The target is an integrase DNA-binding domain-containing protein from Sphingomonadaceae.

Target sequence: MLTDAAVRRIKPRDKAFKTQDMHGMYLLVQPGGGRYWRWDYRHDGKRGTVALGVYPNVSLKEARERRENARKLLEKGINPSSYGKLTRGVAAFRPEIRSPPSPTNG

Starting nanobody binder, numbered sequentially along the chain: QVQLQESGGGLVQPGGSLRLSCIASGRTFGTFALGWFRQVPGKERTFVSGIVVIDGKIYYVNSVKGRFTISRDRAKNTVYLQMNSLKPEDTAVYYCAARNVDDMKNYWGQGTQVTVSS

A model of the two together, with the target as the first chain:
């Protein structure tokens, strides 16, 4: 499990490497210094990977929040790595296919 | 659960600029999509721009590409829409939207009026 301090101290090496957090999330560190949050998961028996953002723009806390939201989509049968591409963002807000909807407040 | 409040609307001349803000409060966990819609009286709300929070990808309707920029300040729980080169056809009530993964519901603000008129 990573800490904020550990993430800040990570140095690039000659080859790309991964530093594990929890639940299949890791920080991928490239030789050029790029640091990328990734989450590996399975969907319908197949491996998937979702890009959760770039450190330090996306903090450890934010990456964990994005992973948890992706995990919840997966629990509902939705492939989190394809969601945005397939919906182009628009369908993320579209109501169900029924009568025209009113705005919904929670 | 989540409550959204828009601000920044107003009256502006064609070619002008406005910046809309949407502050989220209450329960914000589970929000996986954030965006802006607009509505002209007598018509349905239509998509303007959105962010899928999972991977941070940003989307725009074609009519606003190059003119509008969506952004997010995560620390302030705020989403912005910078609107440049405004046209009369951009006149609408603009709504902030959030979609929550826990219930798959859309949450809406009250809207802010944008009027582009000479």
């Amino acid at each position: 499990m990573l800490t904020d301090a550990a993430v800040r101290r990570i140095k690039p090496r000659d080859k790309a490497f991964k530093t594990q957090d929890m639940h299949g999330m890791y920080l991928l560190v490239q030789p050029g210094g790029g640091r990328y949050w990734r989450w590996d998961y399975r969907h319908d028996g197949k491996r998937g990977t979702v890009a959760l953002g770039v450190y330090p723009n996306v903090s450890l806390k934010e990456a964990r929040e994005r992973r948890e939201n992706a995990r919840k989509l997966l629990e509902k049968g939705i492939n989190p790595s394809s969601y945005g591409k397939l919906t182009r963002g628009v369908a993320a807000f579209r109501p169900e296919i029924r009568s025209p909807p009113s705005p919904t407040n929670g | 659960q989540v409550q959204l409040q828009e601000s920044g609307g107003g009256l502006v001349q064609p070619g002008g600029s406005l910046r809309l803000s949407c502050i989220a409060s209450g329960r914000t966990f589970g929000t996986f999509a954030l965006g802006w819609f607009r509505q002209v009286p007598g018509k349905e709300r239509t998509f303007v721009s959105g962010i899928v929070v999972i991977d941070g990808k940003i989307y725009y309707v074609n009519s606003v590409k190059g003119r509008f920029t969506i952004s997010r300040d995560r620390a302030k729980n705020t989403v912005y829409l910078q609107m440049n080169s405004l046209k009369p056809e951009d006149t609408a009530v603009y709504y902030c939207a959030a979609r929550n993964v826990d219930d798959m519901k859309n949450y809406w603000g009250q809207g802010t009026q944008v009027t582009v008129s000479s």

All structures and binding outcomes here are computed predictions, not laboratory measurements.

Is the binder variant F32->M + L34->P + A97->L + Y107->M worth synthesizing for tighter binding? No, it is predicted to bind far worse than the starting design. Before the change, the binder's F32 in CDR1 rests against the target's L73 and Y83, and its A97 in CDR3 against the target's F93. The variant has no reliable pose, so its contacts are unknown. Proline may disturb the strand at position 34, but any of the substitutions could be responsible.

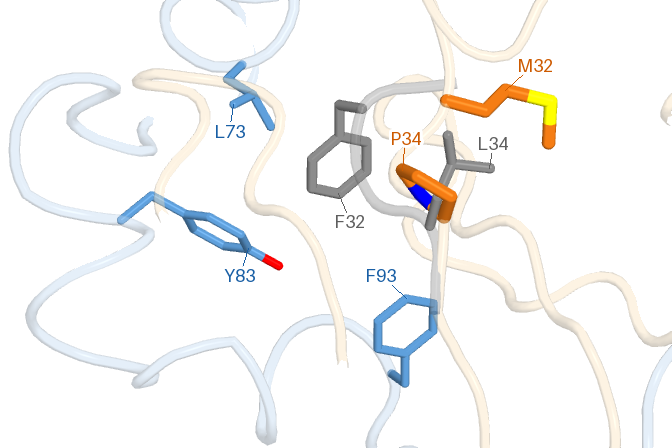
F32->M and L34->P are overlaid on the earlier pose near the target's L73, Y83 and F93, with old side chains gray, new ones orange and target residues blue. Throughout, dashed lines are the polar contacts of just the one model drawn; the text counts only contacts that most of the models share.

Can I54->F + V101->K + D102->E + Y107->T out-bind the best design so far? No, it is predicted to fall far short, with no dependable pose. The binder's I54 in CDR2 normally fits against the target's N69, A70 and L73. In CDR3, V101 lies against the target's K72 and L73, and D102 forms a salt bridge with K72. A lysine at 101 would bring like charges together, one plausible source of trouble.

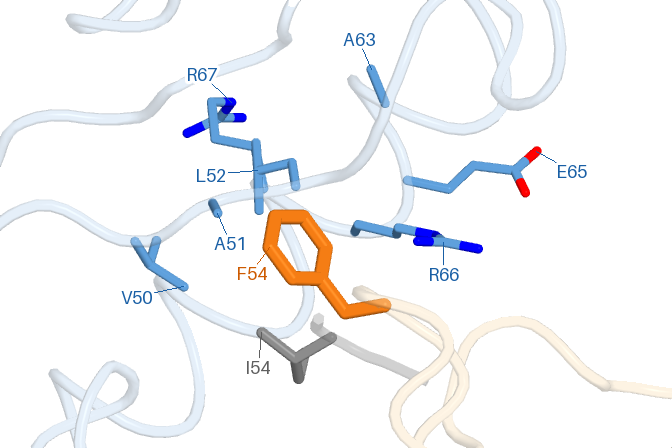
I54->F is overlaid on the earlier pose near the target's L52, E65 and R66.

Can G30->S + K105->Y be regarded as beneficial for engaging the target? No, the pair is predicted to be highly detrimental, leaving the binder's placement uncertain. The binder's G30 in CDR1 only grazes the target's N69, and K105 in CDR3 has no lasting contact, so the contacts do not explain the loss.

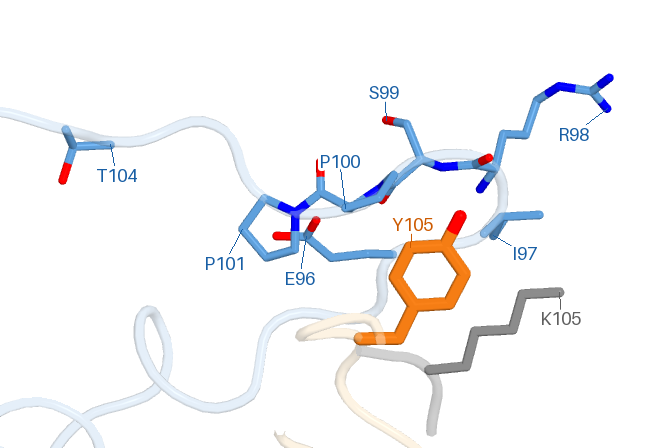
K105->Y is shown with the target's E96 to P101 stretch.

True or false: with Y59->Q + A98->M, the binder is expected to bind less well than the best design so far. True, predicted binding weakens. The binder's Y59 in CDR2 lies along the target's G84, R88 and G89 and hydrogen-bonds to the G84 backbone. Glutamine bonds to the G89 backbone instead, while binder position 98 stays at the fringe of the target's F93. The salt bridge from the binder's framework R72 to the target's E62 also disappears, which may contribute.

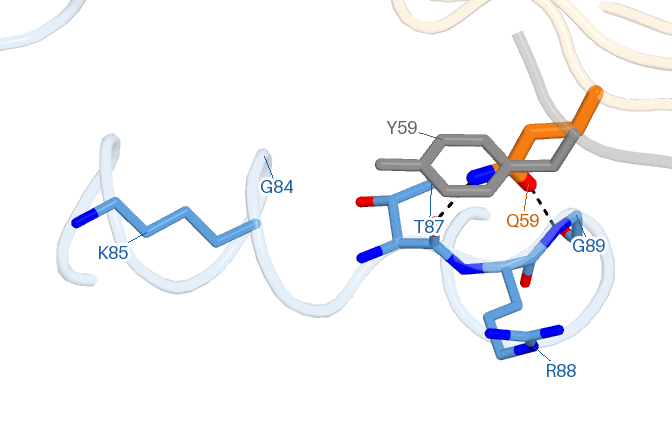
Y59->Q is shown with the target's G84, T87, R88 and G89.

Should V52->D + D55->E + A98->S be considered a downgrade? No, it is predicted to be essentially a lateral move, and the starting design stays. In CDR2, the longer E55 reaches the target's V50 and S81 and hydrogen-bonds to its A51 backbone. The binder's D52 loses valine's light touch on the target's Y83, and S98 remains marginal. Added contacts need not improve the prediction.

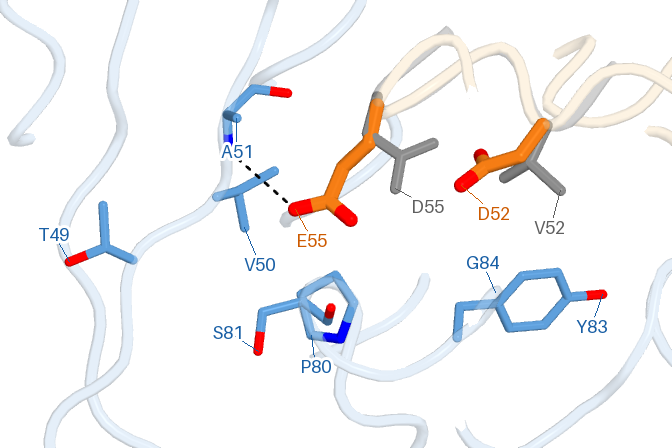
D55->E and V52->D are shown with the target's V50, A51, S81 and Y83.

Could F29->S + T31->I + G56->D + K105->R give the binder a tighter hold? Yes, the predicted hold is tighter, and all four substitutions carry forward. In CDR2, D56 forms a salt bridge with the target's R66, which glycine only brushed, and the binder's framework R74 gains a hydrogen bond to the target's N57. Meanwhile, the binder's S29 and R105 have no steady contacts, and position 31 loses its backbone hydrogen bond to the target's N69. The charge pairing is a likely contributor, though this step does not isolate it.

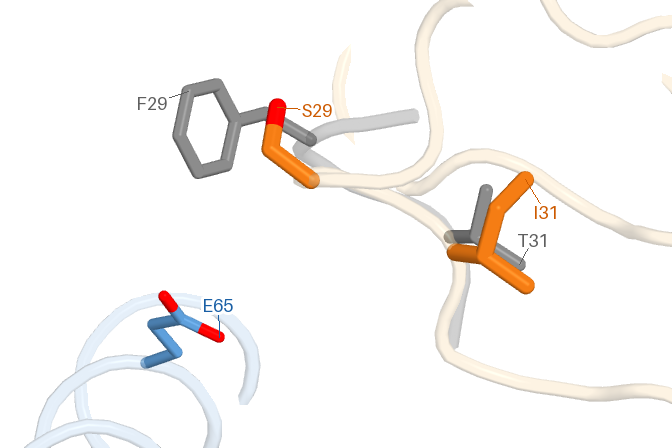
F29->S and T31->I are shown with the target's E65.

If tighter binding is the goal, is L34->Y + V52->I + V101->I worth making? No, it is predicted to bind much worse. The binder's I101 still meets the target's K72 and L73 but trades N69 for K76, while Y34 and I52 make only glancing contacts. The binder's R74 loses its hydrogen bonds to the target's N57, suggesting that the added bulk subtly unsettles the fit.

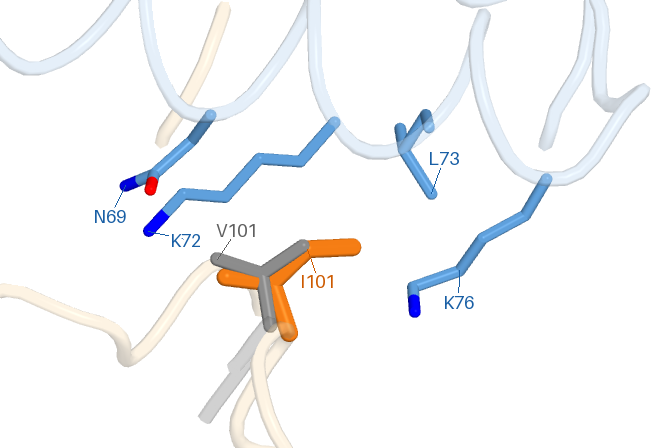
V101->I is shown with the target's N69, K72, L73 and K76.

Can G30->P + A97->T surpass the best design so far? No, predicted binding falls well short, and no credible pose emerges. Proline would restrict the CDR1 backbone beside the target's N69, and threonine would put a branched, polar group where the binder's A97 meets the target's F93. Either could be the cause.

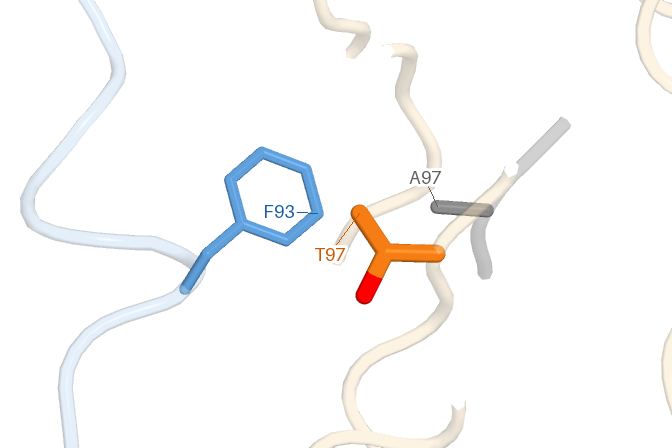
A97->T is shown with the target's F93.

Does G30->Q + D56->E + A97->G + R99->K benefit engagement of the target? No, it is predicted to be detrimental. The binder's E56 keeps the salt bridge with the target's R66, and Q30 is peripheral. In CDR3, however, G97 hardly reaches the target's F93, and K99 loses arginine's contact with that ring while moving its hydrogen bond from the target's A92 backbone to A91. Thinner packing around F93 may explain the decline.

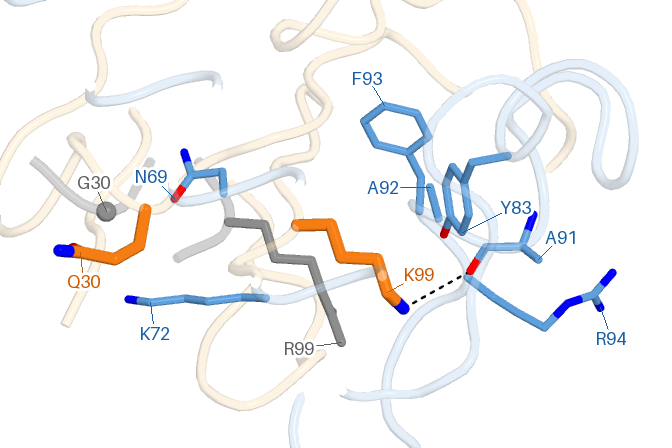
R99->K and G30->Q are shown with the target's N69, A91, A92 and F93.

True or false: V53->W + I54->E + M104->D + N106->Y leaves predicted binding weaker than in the best design so far. True, and by a wide margin, with no trustworthy pose. The binder's I54 and M104 both cover the target's L73, and carboxylates are probably poor partners for that nonpolar side chain. Larger rings also replace the binder's V53, whose backbone bonds to the target's R66, and N106, which lies against the target's F93.

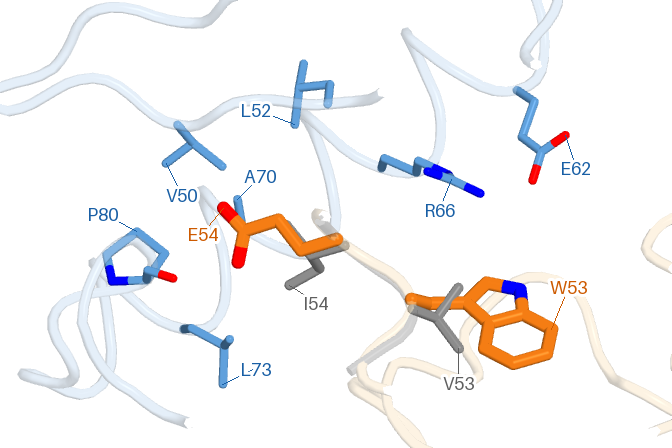
I54->E and V53->W are overlaid on the earlier pose near the target's R66, A70 and L73.

Would L34->M + G35->A + D56->T + V101->Y count as a downgrade? Yes, a large predicted downgrade, without a settled pose. Threonine cannot reproduce the salt bridge from the binder's D56 to the target's R66, and tyrosine may be too large for valine's place against the target's N69, K72 and L73. The binder's positions 34 and 35 start with little contact, and their effects cannot be separated out.

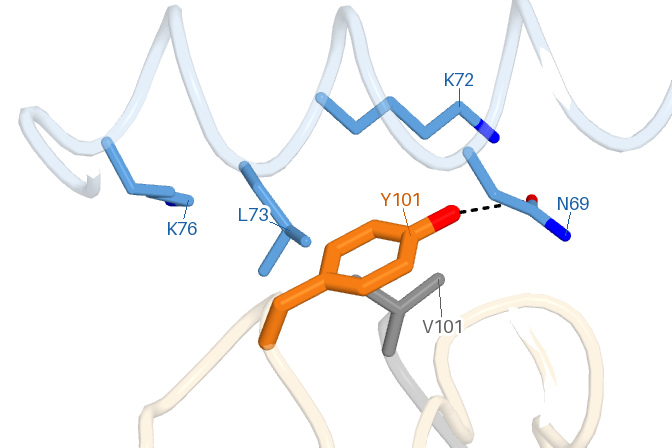
V101->Y is shown with the target's N69, K72, L73 and K76.

Could L34->W + G50->D + D56->E + V101->I tighten the binder's hold? No, the predicted hold is far looser, and the binder cannot be placed reliably. Its L34 and G50 only skim the target's F93, so lost contacts there explain little. Tryptophan and aspartate may instead strain the binder's own packing. E56 has already proved able to pair with the target's R66 in a model, whereas I101 appears in another strongly disfavored set.

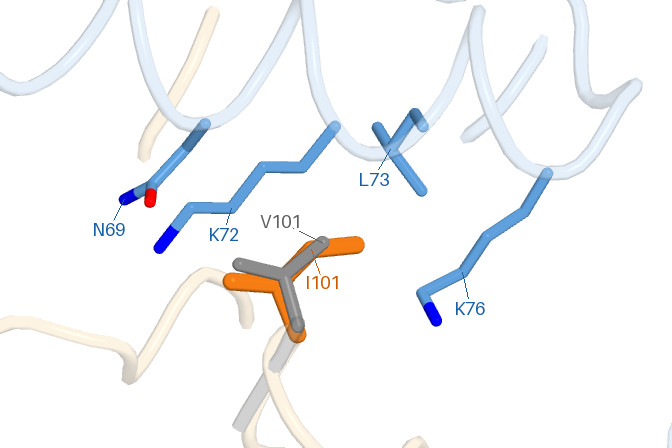
V101->I is shown beside the target's N69, K72, L73 and K76.

Is G35->S + V53->T + I54->L + Y59->F worth synthesizing for a tighter binder? Probably not; predicted binding looks unchanged, so the set is not kept. The pose does shift: S35 in CDR1 hydrogen-bonds to the target's T87 backbone, and the binder's framework F37 leaves the target's F93 for R88 and V90. The binder's T53 keeps the backbone bond to the target's R66, but L54 loses the target's L73 while gaining R66 and Y83, and F59 retains only the target's G84. Gains and losses may cancel.

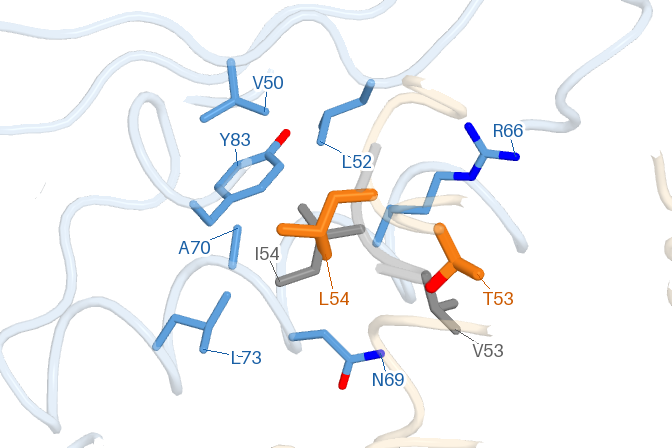
I54->L and V53->T are shown with the target's R66, N69, A70, L73 and Y83.

Can G35->A + V53->T out-bind the best design so far? Yes, in the prediction it can, and both substitutions are kept. The binder's A35 now sits against the target's F93, which glycine scarcely reached, while T53, similar in shape to valine, preserves the backbone hydrogen bond to the target's R66. The added methyl group plausibly fills a small gap, although neither substitution is tested alone.

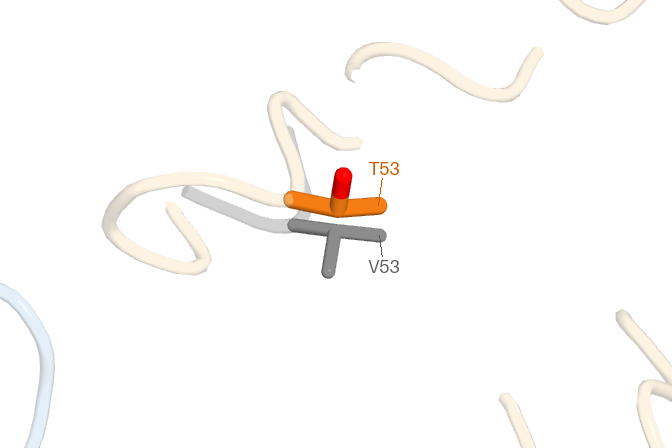
V53->T is shown, with no target residue near enough to be drawn.

Can I31->V + A35->S + N106->V be regarded as beneficial? Yes, it is predicted to be beneficial and becomes the best design so far. The pose shifts, and the binder's S35 exchanges alanine's contact with the target's F93 for a hydrogen bond to the T87 backbone. The binder's F32 moves from the target's Y83 to L86, and its F37 onto R88 and V90. Its V106 gives up the target's F93, and V31 stays peripheral. Serine accompanied a similar shift in an earlier tie, so any benefit probably depends on the surrounding residues.

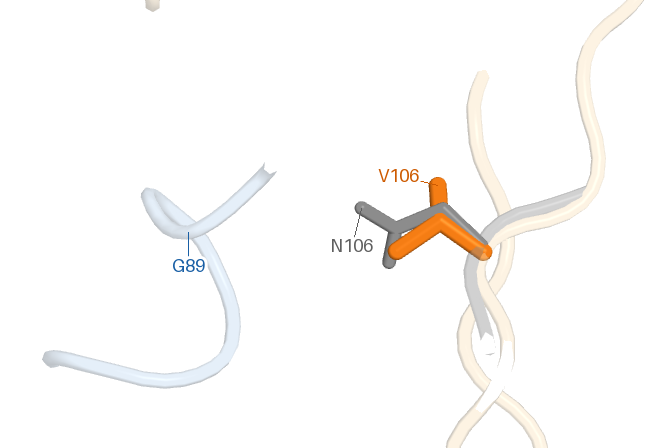
N106->V is shown near the target's G89, with the old binder overlaid on the new pose.

True or false: with F32->M + I51->S + V52->Y + M104->W, the binder is expected to bind less well than the best design so far. True, far less well. The binder's Y52 and W104 touch more of the target than their predecessors, including a hydrogen bond from Y52 to the target's P80 backbone. Yet the pose shifts, M32 lacks phenylalanine's contact with the target's L86, and the binder's S35 and S51 no longer reach the target's T87. The large rings may push the binder out of its favored position.

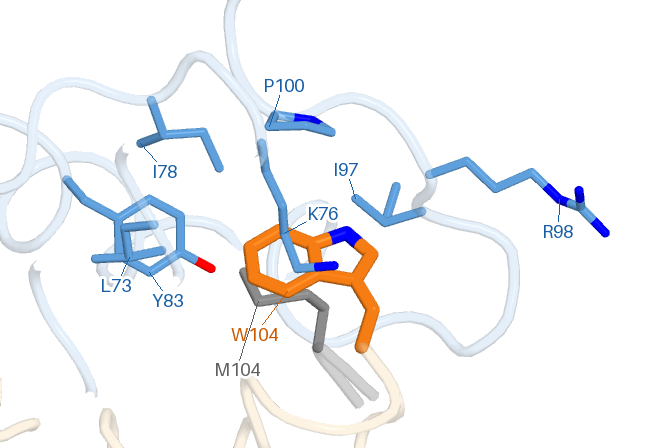
M104->W is shown with the target's L73, K76, I78 and Y83.

Should G30->S + S35->G be considered a downgrade? Yes, a predicted downgrade, so it is not kept. Binder position 30 still only grazes the target's N69, but G35 has no hydroxyl to bond with the target's T87 backbone. The pose slides back, with the binder's F32 returning to the target's Y83 and its F37 to F93. This supports a role for S35 in setting the pose, though G30->S may share the cost.

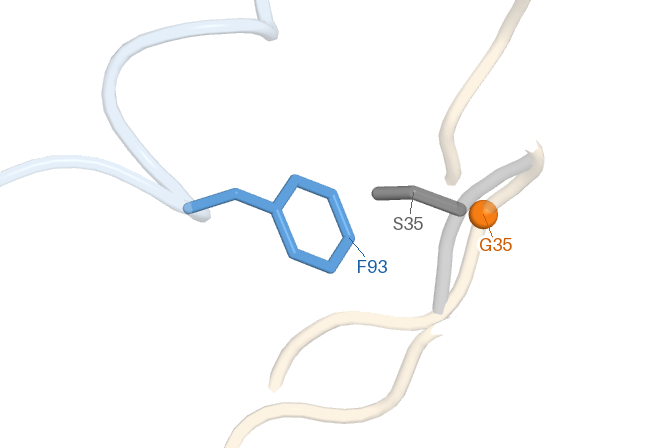
S35->G is shown near the target's F93, with the old binder overlaid on the new pose.

The best design overall carries F29->S + T31->V + G35->S + V53->T + G56->D + K105->R + N106->V. It is predicted to bind far better than the starting design, with a confidently modelled interface.

Final sequence: QVQLQESGGGLVQPGGSLRLSCIASGRTSGVFALSWFRQVPGKERTFVSGIVTIDDKIYYVNSVKGRFTISRDRAKNTVYLQMNSLKPEDTAVYYCAARNVDDMRVYWGQGTQVTVSS

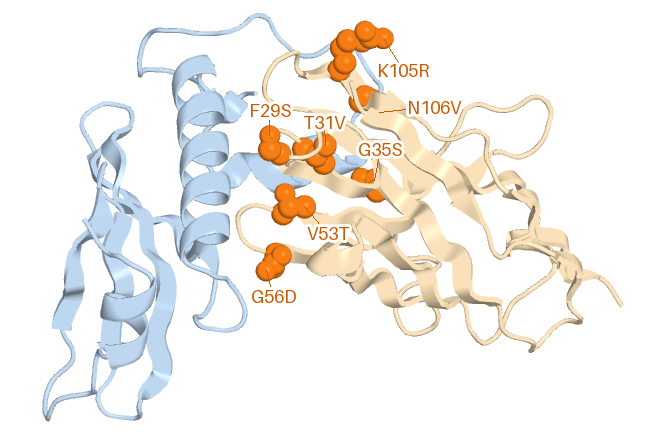
The final complex has the target in pale blue, the binder in pale orange and the changed side chains as orange spheres.

The predictions favor nonpolar side chains on the target's helical face around N69, A70, L73 and Y83, supplied by the binder's F32, V52, I54, V101 and M104. Charges pair up around this patch: the binder's D56 with the target's R66, its D102 with K72, and its R74 with E62, alongside hydrogen bonds to N57. Along the target's L86 to V90 stretch, they favor a small hydroxyl at binder position 35, R99 bonding to the L86 backbone, and aromatic framework residues at 37, 47 and 108.

Sets that put charges at binder positions 54, 101 or 104, enlarge 34 or 101, add rings at 52 and 104, or replace G30 or A97 all fare worse in the predictions. Because substitutions always come in groups, these are cautions about combinations. Overall, the models favor compact side chains and matched charges over added bulk.